User: The target is nucleoside 2-deoxyribosyltransferase: MSKIFIICPVRNASEESNAYIRGYVERLEERGHKVHWPMRDTKQDDPTGGLMVCRDNFEAILAADEVHIFWDPESRGSRFDGGMLFALLRLGYRKKIVFINDVRPTPGKSFENIFLAIAGGFDLSR

The starting minibinder is: MLKRAEVNNKYEIEVELDDLDEENLEENLERIGEEIKEAYEERNDEFFDVKVVEVFQDEYDEDYYIVYLKAKDPDTLGTKYFIYIVKILD

Predicted complex (target, then binder):
């Protein structure tokens, strides 16, 4: 049993993406994992302009043993969550990183390349 | 000759390389790619059908080599990519 946080689009997420992620989450939960899926599990009604959403997602990432990423380059929330995860890894927190969808390396610098290296096991804490 | 290489800022392996110069670069890239594929396979059993996609020397630091791997997810049969950062130590 592992605690798993899902980085994924929430606002502007397509029905197709949501259905795919739901099936993925159900498979994890059937295997006995505890999953935090922000679409379902983070209270989205937020009068602070998103401050409470980000704080709550941070606490869920902090508590997680693993972070699984459905990467959508158009998702601003995913980039923010990725930054919070990066900071925790840099500080020495241990988390397994898994991509849910097929994300390819890009030329040059990109968030994709950063998280593909992290998923490959790059030790940010040193 | 055997050289030590730091992988992903995390562990060391040994790699059989020729002299680190322009003349041997393509052959050394191939050897680094194969050693990283083997290092992945020795340490990971989550994904299968592991292949080297690309290996190249960093533009700015000639001690650094970048390896792209791909593998298949046994649950979805989808392709997963990984980037390995390799620094030649000697």
């Amino acid at each position: 049993m592992s605690k798993i946080f899902i980085i994924c689009p929430v606002r502007n997420a397509s029905e197709e993406s949501n259905a795919y992620i739901r099936g993925y989450v159900e498979r994890l939960e059937e295997r006995g994992h505890k999953v935090h899926w922000p679409m379902r599990d983070t209270k989205q009604d937020d009068p602070t302009g998103g401050l409470m959403v980000c704080r709550d997602n941070f606490e869920a990432i902090l508590a997680a043993d693993e972070v699984h990423i459905f990467w959508d380059p158009e998702s601003r929330g995913s980039r923010f969550d990725g930054g919070m995860l990066f900071a925790l890894l840099r500080l020495g927190y241990r988390k397994k990183i898994v991509f849910i969808n097929d994300v390819r390396p890009t030329p040059g610098k990109s968030f994709e390349n950063i998280f593909l290296a992290i998923a490959g096991g790059f030790d940010l804490s040193r | 000759m055997l050289k030590r290489a730091e992988v992903n800022n995390k562990y060391e392996i040994e790699v059989e390389l020729d002299d680190l110069d322009e003349e041997n670069l393509e052959e050394n890239l191939e050897r680094i790619g194969e050693e990283i594929k083997e290092a992945y396979e020795e340490r990971n059993d989550e994904f299968f059908d592991v292949k080297v996609v690309e290996v190249f020397q960093d533009e700015y630091d000639e001690d650094y080599y970048i390896v792209y791997l791909k593998a298949k997810d046994p649950d979805t049969l989808g392709t997963k990519y990984f980037i390995y950062i390799v620094k030649i130590l000697d």

Where do they meet?

Expert: All structures and outcomes here are computed predictions, not laboratory measurements. The binder's fifth strand, including Tyr81 through Ile85, lies against the target helix bearing Leu116, Ala117 and Gly120, and the loop bearing Pro105. Binder Asn8, Asn9 and Lys10 meet the target loop from Gly121 to Arg126.

User: Is N9G+Y81E+F82V a better binder than the start, our first reference?

Expert: No, it's predicted to be poorer. Binder Gly9 loses hydrogen bonds to target Asp123 and Arg126, while Glu81 gives up target Arg104 and Pro105 and sits near the similarly charged Asp102. Val82 keeps its predecessor's contacts. The pose shifts, and no single edit can be blamed.

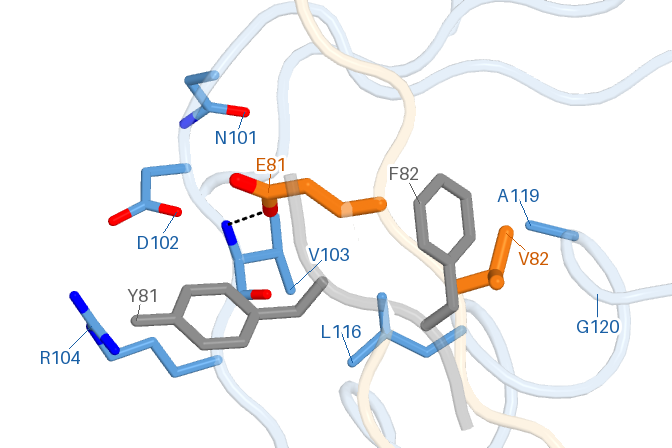
Y81E+F82V near target Asp102, Arg104 and Gly120, with old side chains gray, new ones orange and target residues blue. The close-ups each come from a single predicted structure, whose polar contacts are dashed; the text follows the consensus of the predictions, so the two can differ.

User: Does K10R+T76S+F82I reduce binding?

Expert: No, predicted binding increases, making this the reference. Binder Arg10 adds a hydrogen bond to the target's Gly121 backbone. Binder Ser76 has no stable contact, Ile82 only grazes target Gly120, and Ile83 loses its backbone bond to target Leu116. The new bond may help, but the edits come together.

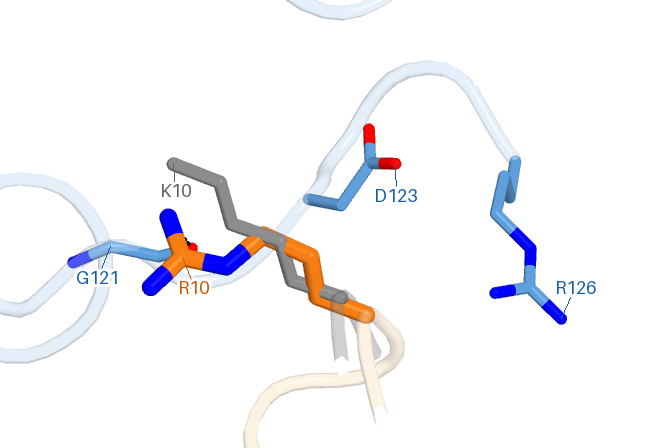
K10R beside target Gly121, Asp123 and Arg126.

User: Evaluate I83V: better, worse or equivalent?

Expert: A far worse binder in the prediction, with no reliable placement. Binder Ile83 nestles among target Pro105, Asn113, Leu116 and Ala117. Valine is one carbon smaller and may fill that space inadequately in this version of the binder.

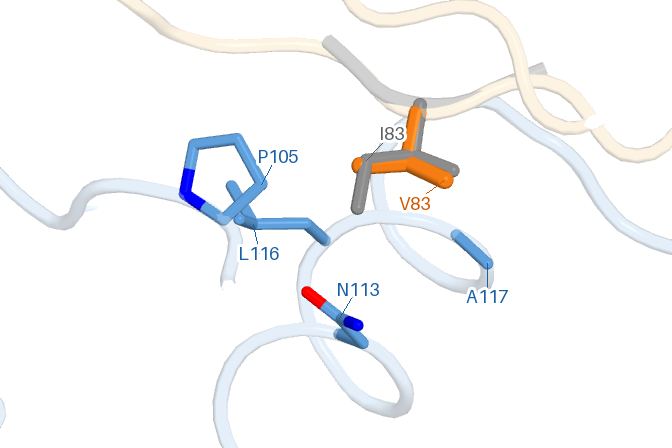
I83V among target Pro105, Asn113, Leu116 and Ala117.

User: Does R10N bind better than the reference?

Expert: No, it's expected to bind more poorly. Binder Asn10 keeps arginine's contacts with target Gly121 and Asp123. Elsewhere, binder Tyr84 leaves target Gly120, and binder Lys80 gains a hydrogen bond to target Phe99. These contacts don't clearly explain the decline.

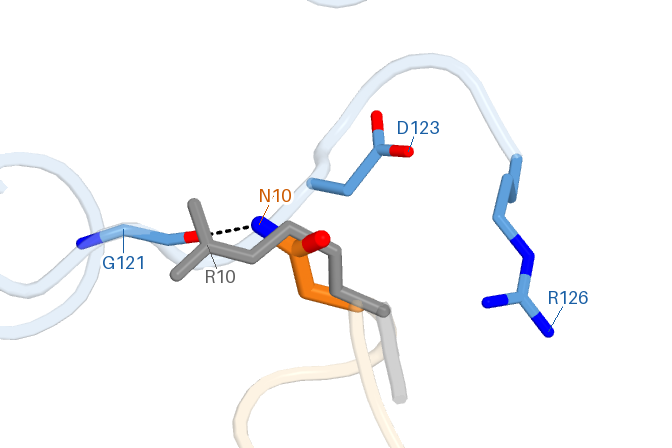
R10N beside target Gly121, Asp123 and Arg126.

User: Does E46Q+I83E+Y84S reduce binding?

Expert: Yes, predicted binding falls sharply, and no dependable pose emerges. The edits remove the charge that pairs with target Lys96 and the ring resting on target Gly120. They also put a carboxylate at a largely nonpolar contact, where shedding water is probably costly.

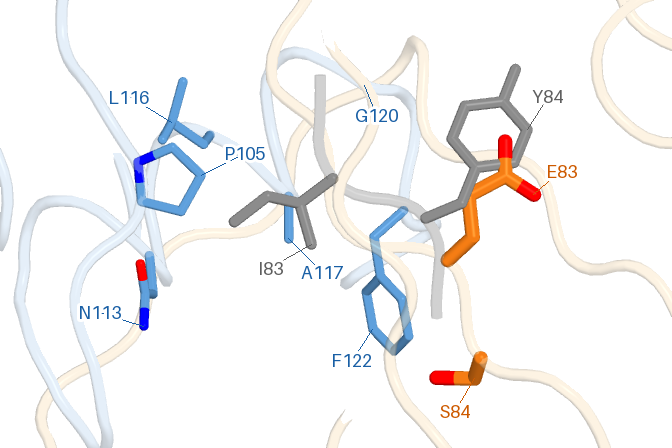
I83E+Y84S laid onto the reference's pose, near target Pro105, Leu116 and Gly120.

User: Evaluate R10K: better, worse or equivalent?

Expert: Equivalent, by prediction, so Arg10 stays. Binder Lys10 still touches target Asp123 but loses the bond to target Gly121, suggesting that this bond adds little.

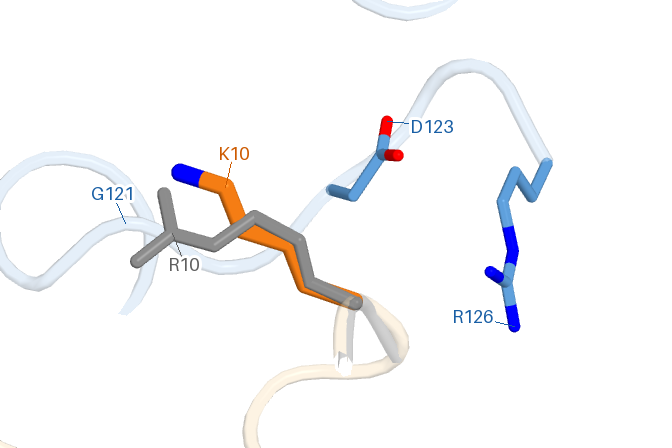
R10K beside target Gly121, Asp123 and Arg126.

User: Is the I83L version a better binder?

Expert: No, it's predicted to be far poorer and cannot be placed with confidence. Leucine matches isoleucine's size but branches farther from the backbone, so shape or strand preference may matter against target Pro105 and Leu116.

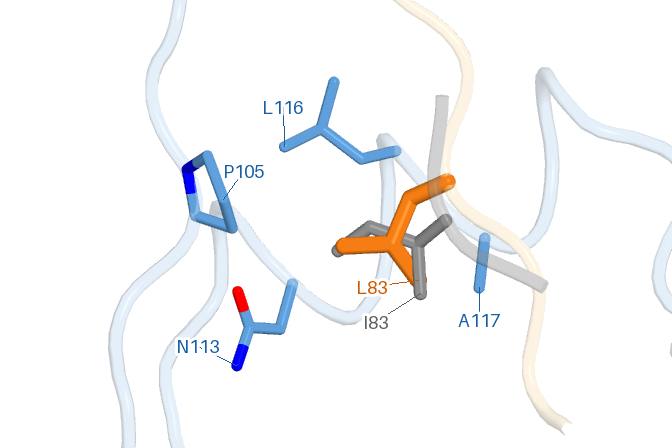
I83L among target Pro105, Asn113, Leu116 and Ala117.

User: Does I83A weaken binding?

Expert: Yes, computed binding weakens greatly. Binder Ala83 touches target Leu116 and Ala117 and makes a backbone bond to Leu116, but loses Pro105 and Asn113, probably for lack of reach. The pose shifts, and binder Lys80 loses its salt bridge to target Asp102.

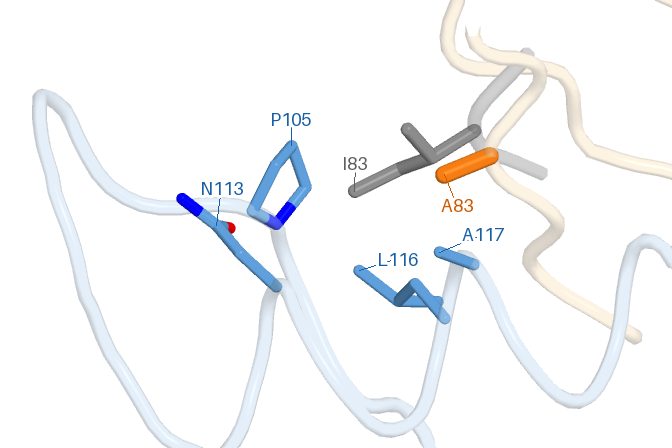
I83A among target Pro105, Asn113, Leu116 and Ala117.

User: How does N9D+Y68Q+I83V compare with the reference?

Expert: It's modelled as far worse, without a trustworthy pose. Binder Tyr68 and Ile83 both rest on target Pro105 in the reference, so that packing may suffer twice. Binder Asp9 also brings negative charge to a position beside target Asp123.

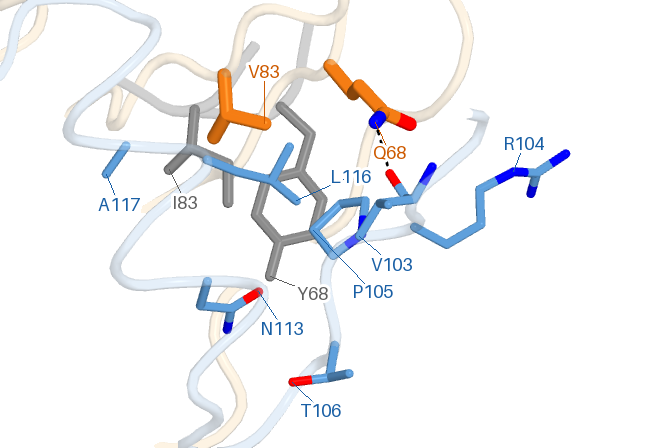
I83V+Y68Q near target Arg104, Pro105 and Leu116.

User: Is Y84Q a better binder than the reference?

Expert: Yes, it's predicted to be far better and becomes the reference. Binder Tyr84 only leans on target Gly120, whereas Gln84 hydrogen-bonds to its backbone. Glycine leaves its backbone accessible, which plausibly suits an amide partner. Binder Lys80 also trades its salt bridge with target Asp102 for a hydrogen bond to the target's Phe99 backbone.

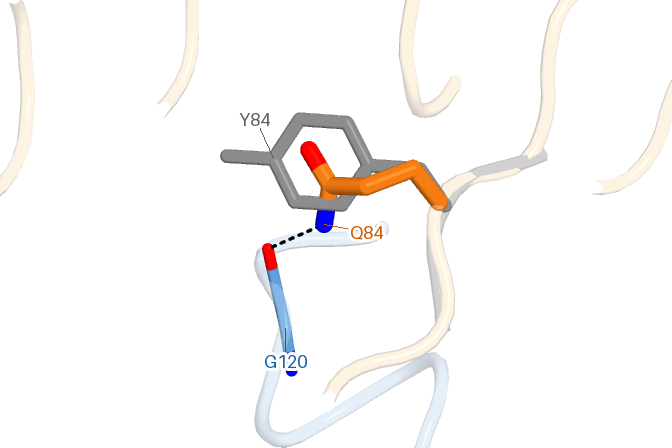
Y84Q beside target Gly120.

User: Does N8M+R10Y+I83D reduce binding?

Expert: Yes, expected binding drops steeply, leaving no credible pose. Methionine cannot reproduce binder Asn8's side-chain bond to target Gly120, tyrosine replaces the arginine bonded to target Gly121, and aspartate brings charge to the nonpolar contact at binder position 83. Any of these could contribute.

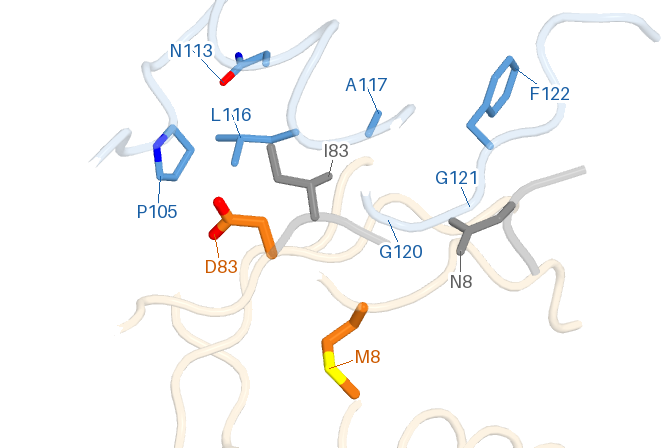
I83D+N8M near target Pro105, Leu116, Gly120 and Phe122.

User: Evaluate R10K with Gln84 in place: better, worse or equivalent?

Expert: Equivalent again in the prediction, and the reference keeps Arg10. Lysine preserves the positive charge and the contact with target Asp123, which apparently suffice without the bond to target Gly121.

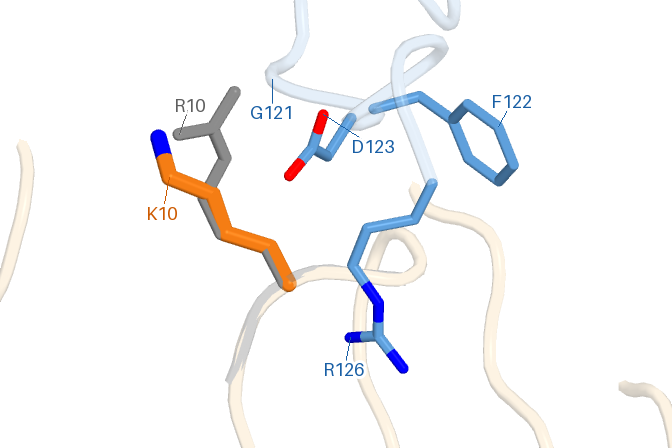
R10K beside target Gly121, Phe122, Asp123 and Arg126.

User: Does N9D+Y81F+I82N make a better binder?

Expert: No, a far poorer one is predicted, with its placement uncertain. Binder Asp9 may repel target Asp123, Phe81 removes the hydroxyl from a ring lying against target Arg104 and Pro105, and Asn82 is less suited to a strand than isoleucine. Their effects can't be separated.

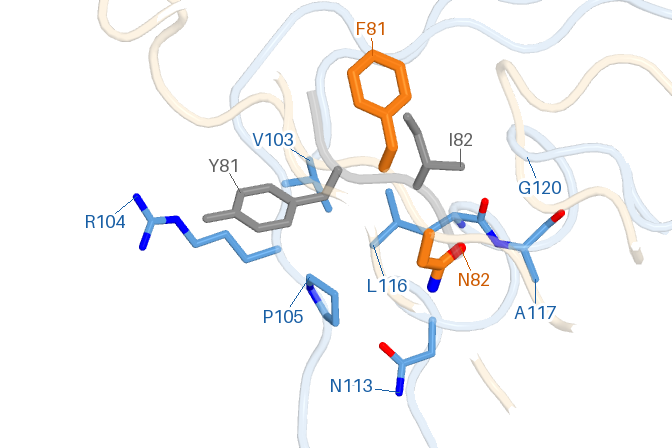
Y81F+I82N laid onto the reference's pose, near target Arg104, Pro105 and Gly120.

User: Does E6M+N9M+I82K reduce binding?

Expert: Yes, modelled binding is much reduced, and the binder sits differently. Binder Met6 loses the salt bridge to target Arg126, and Met9 loses its hold on target Phe122, Asp123 and Arg126. Binder Lys82, like isoleucine, only brushes target Gly120. The lost polar contacts are a plausible cause.

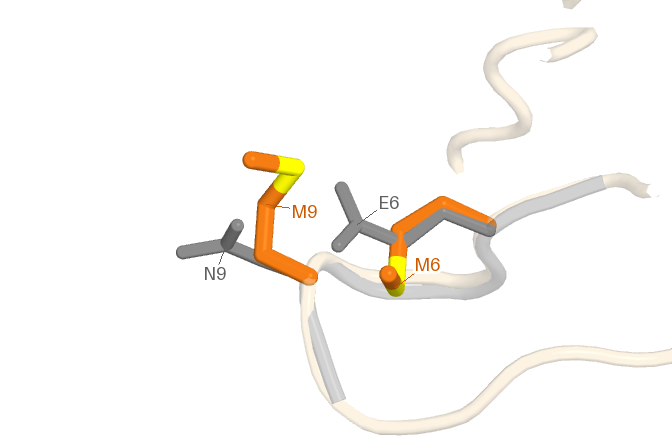
N9M+E6M with the old binder laid onto the new pose and no target residue close enough to draw.

User: Evaluate N8V+Y81L+I83Y: better, worse or equivalent?

Expert: Far worse, as predicted, and no convincing pose appears. Binder Val8 lacks the amide that bonds to target Gly120, Leu81 removes a ring from beside target Pro105, and Tyr83 may crowd the target helix.

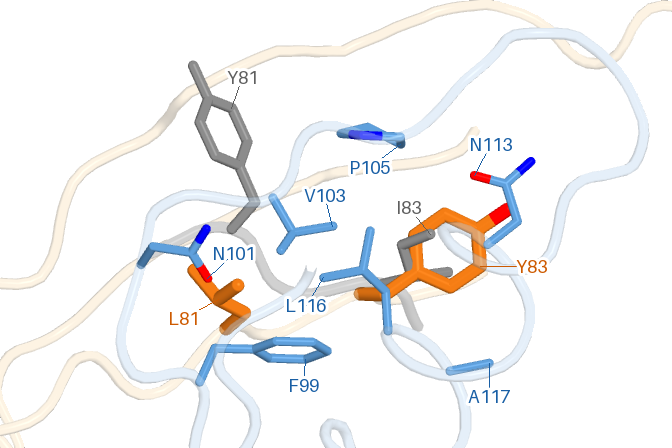
I83Y+Y81L near target Phe99, Pro105 and Leu116.

User: Is the N8Y version a better binder?

Expert: No, it's expected to be far poorer. Binder Asn8 hydrogen-bonds to target Gly120 and Asp123 and fits against Gly121 and Phe122, while Tyr8 keeps only Phe122. The pose shifts, bringing binder Val53 and Glu54 onto target Pro105 as binder Glu6 and Asn9 lose contacts. The ring seems a poor substitute for a compact amide.

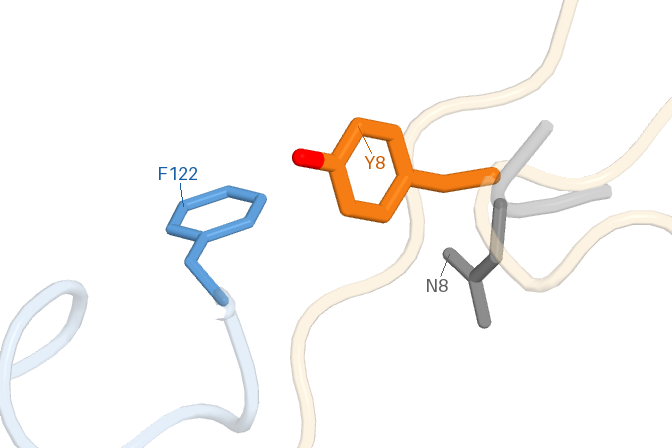
N8Y beside target Phe122, with the old binder laid onto the new pose.

User: Does T79I reduce binding?

Expert: Yes, it reduces predicted binding. Either side chain only skims target Asp102, so direct contacts explain little. Neighboring binder Lys80 loses its bond to target Phe99, suggesting an indirect effect.

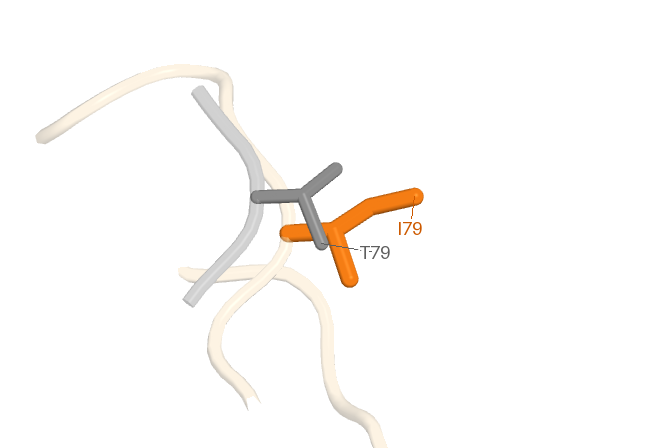
T79I, with no target residue close enough to draw.

User: How does Y68H+K72R+K80Y rate against the reference?

Expert: It's computed to be a far worse binder. Binder His68 still meets target Pro105, and neither residue at binder position 72 has a lasting contact. The clearest change is binder Tyr80 losing lysine's bond to the target's Phe99 backbone, though that edit isn't isolated.

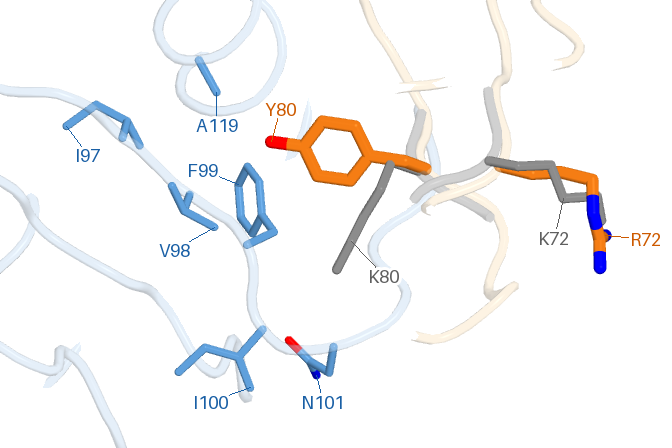
K80Y+K72R with target Val98, Phe99 and Ile100.

User: Is D58S+I82F+I83V a better binder than the reference?

Expert: Yes, it's predicted to be better and becomes the reference. Binder Phe82 lies against target Ala119 and Gly120. Binder Val83 loses target Asn113 but keeps Pro105, Leu116 and Ala117 and gains a backbone bond to Leu116. Binder Ser58 just grazes target Pro107.

The pose shifts, pairing binder Glu54 with target Arg104 and binder Phe56 with target Pro105, while binder Glu6 loses its salt bridge and Lys80 its bond to target Phe99. This new seating may let valine fit, but no one edit earns the credit.

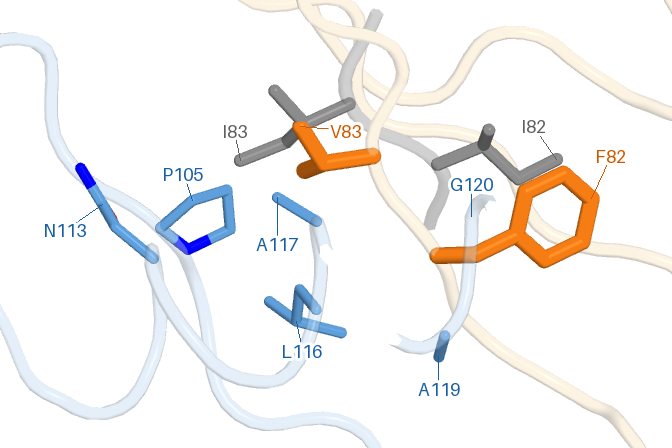
I83V+I82F near target Pro105, Leu116, Ala119 and Gly120.

User: Which design is best overall?

Expert: That last variant, which has a confidently modelled interface and is predicted to bind far better than the start. It carries K10R+D58S+T76S+I83V+Y84Q, with Phe82 restored: MLKRAEVNNRYEIEVELDDLDEENLEENLERIGEEIKEAYEERNDEFFDVKVVEVFQSEYDEDYYIVYLKAKDPDSLGTKYFVQIVKILD

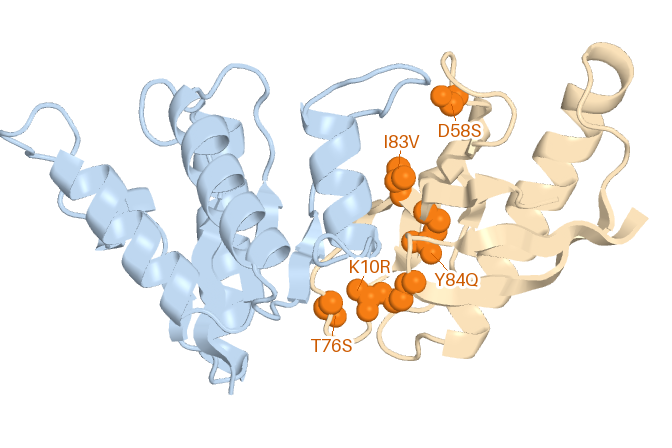
The final complex, with the target pale blue, the binder pale orange and side chains that differ from the start as orange spheres.

User: What does this target want from a binder?

Expert: The predictions favor a strand with a nonpolar, beta-branched residue at binder position 83, against target Pro105, Leu116 and Ala117. Isoleucine serves, while valine succeeds only in the variant that also has Phe82, Ser58 and Gln84. Glutamine at binder position 84, bonding to the target's Gly120 backbone, gives the clearest gain from a single edit.

They also favor compact amides at binder positions 8 and 9 along the target backbone around Phe122, and either arginine or lysine at position 10. In the final model, binder Tyr68 and Phe56 cover target Pro105, binder Tyr81 pairs backbones with target Phe99, and binder Glu46 and Glu54 form salt bridges with target Lys96 and Arg104.

On the binder, the predictions disfavor Leu83, Ala83, Tyr8, Asn10 and Ile79. Acidic residues at positions 9, 81 or 83 also look unfavorable, though that evidence comes only from combined edits.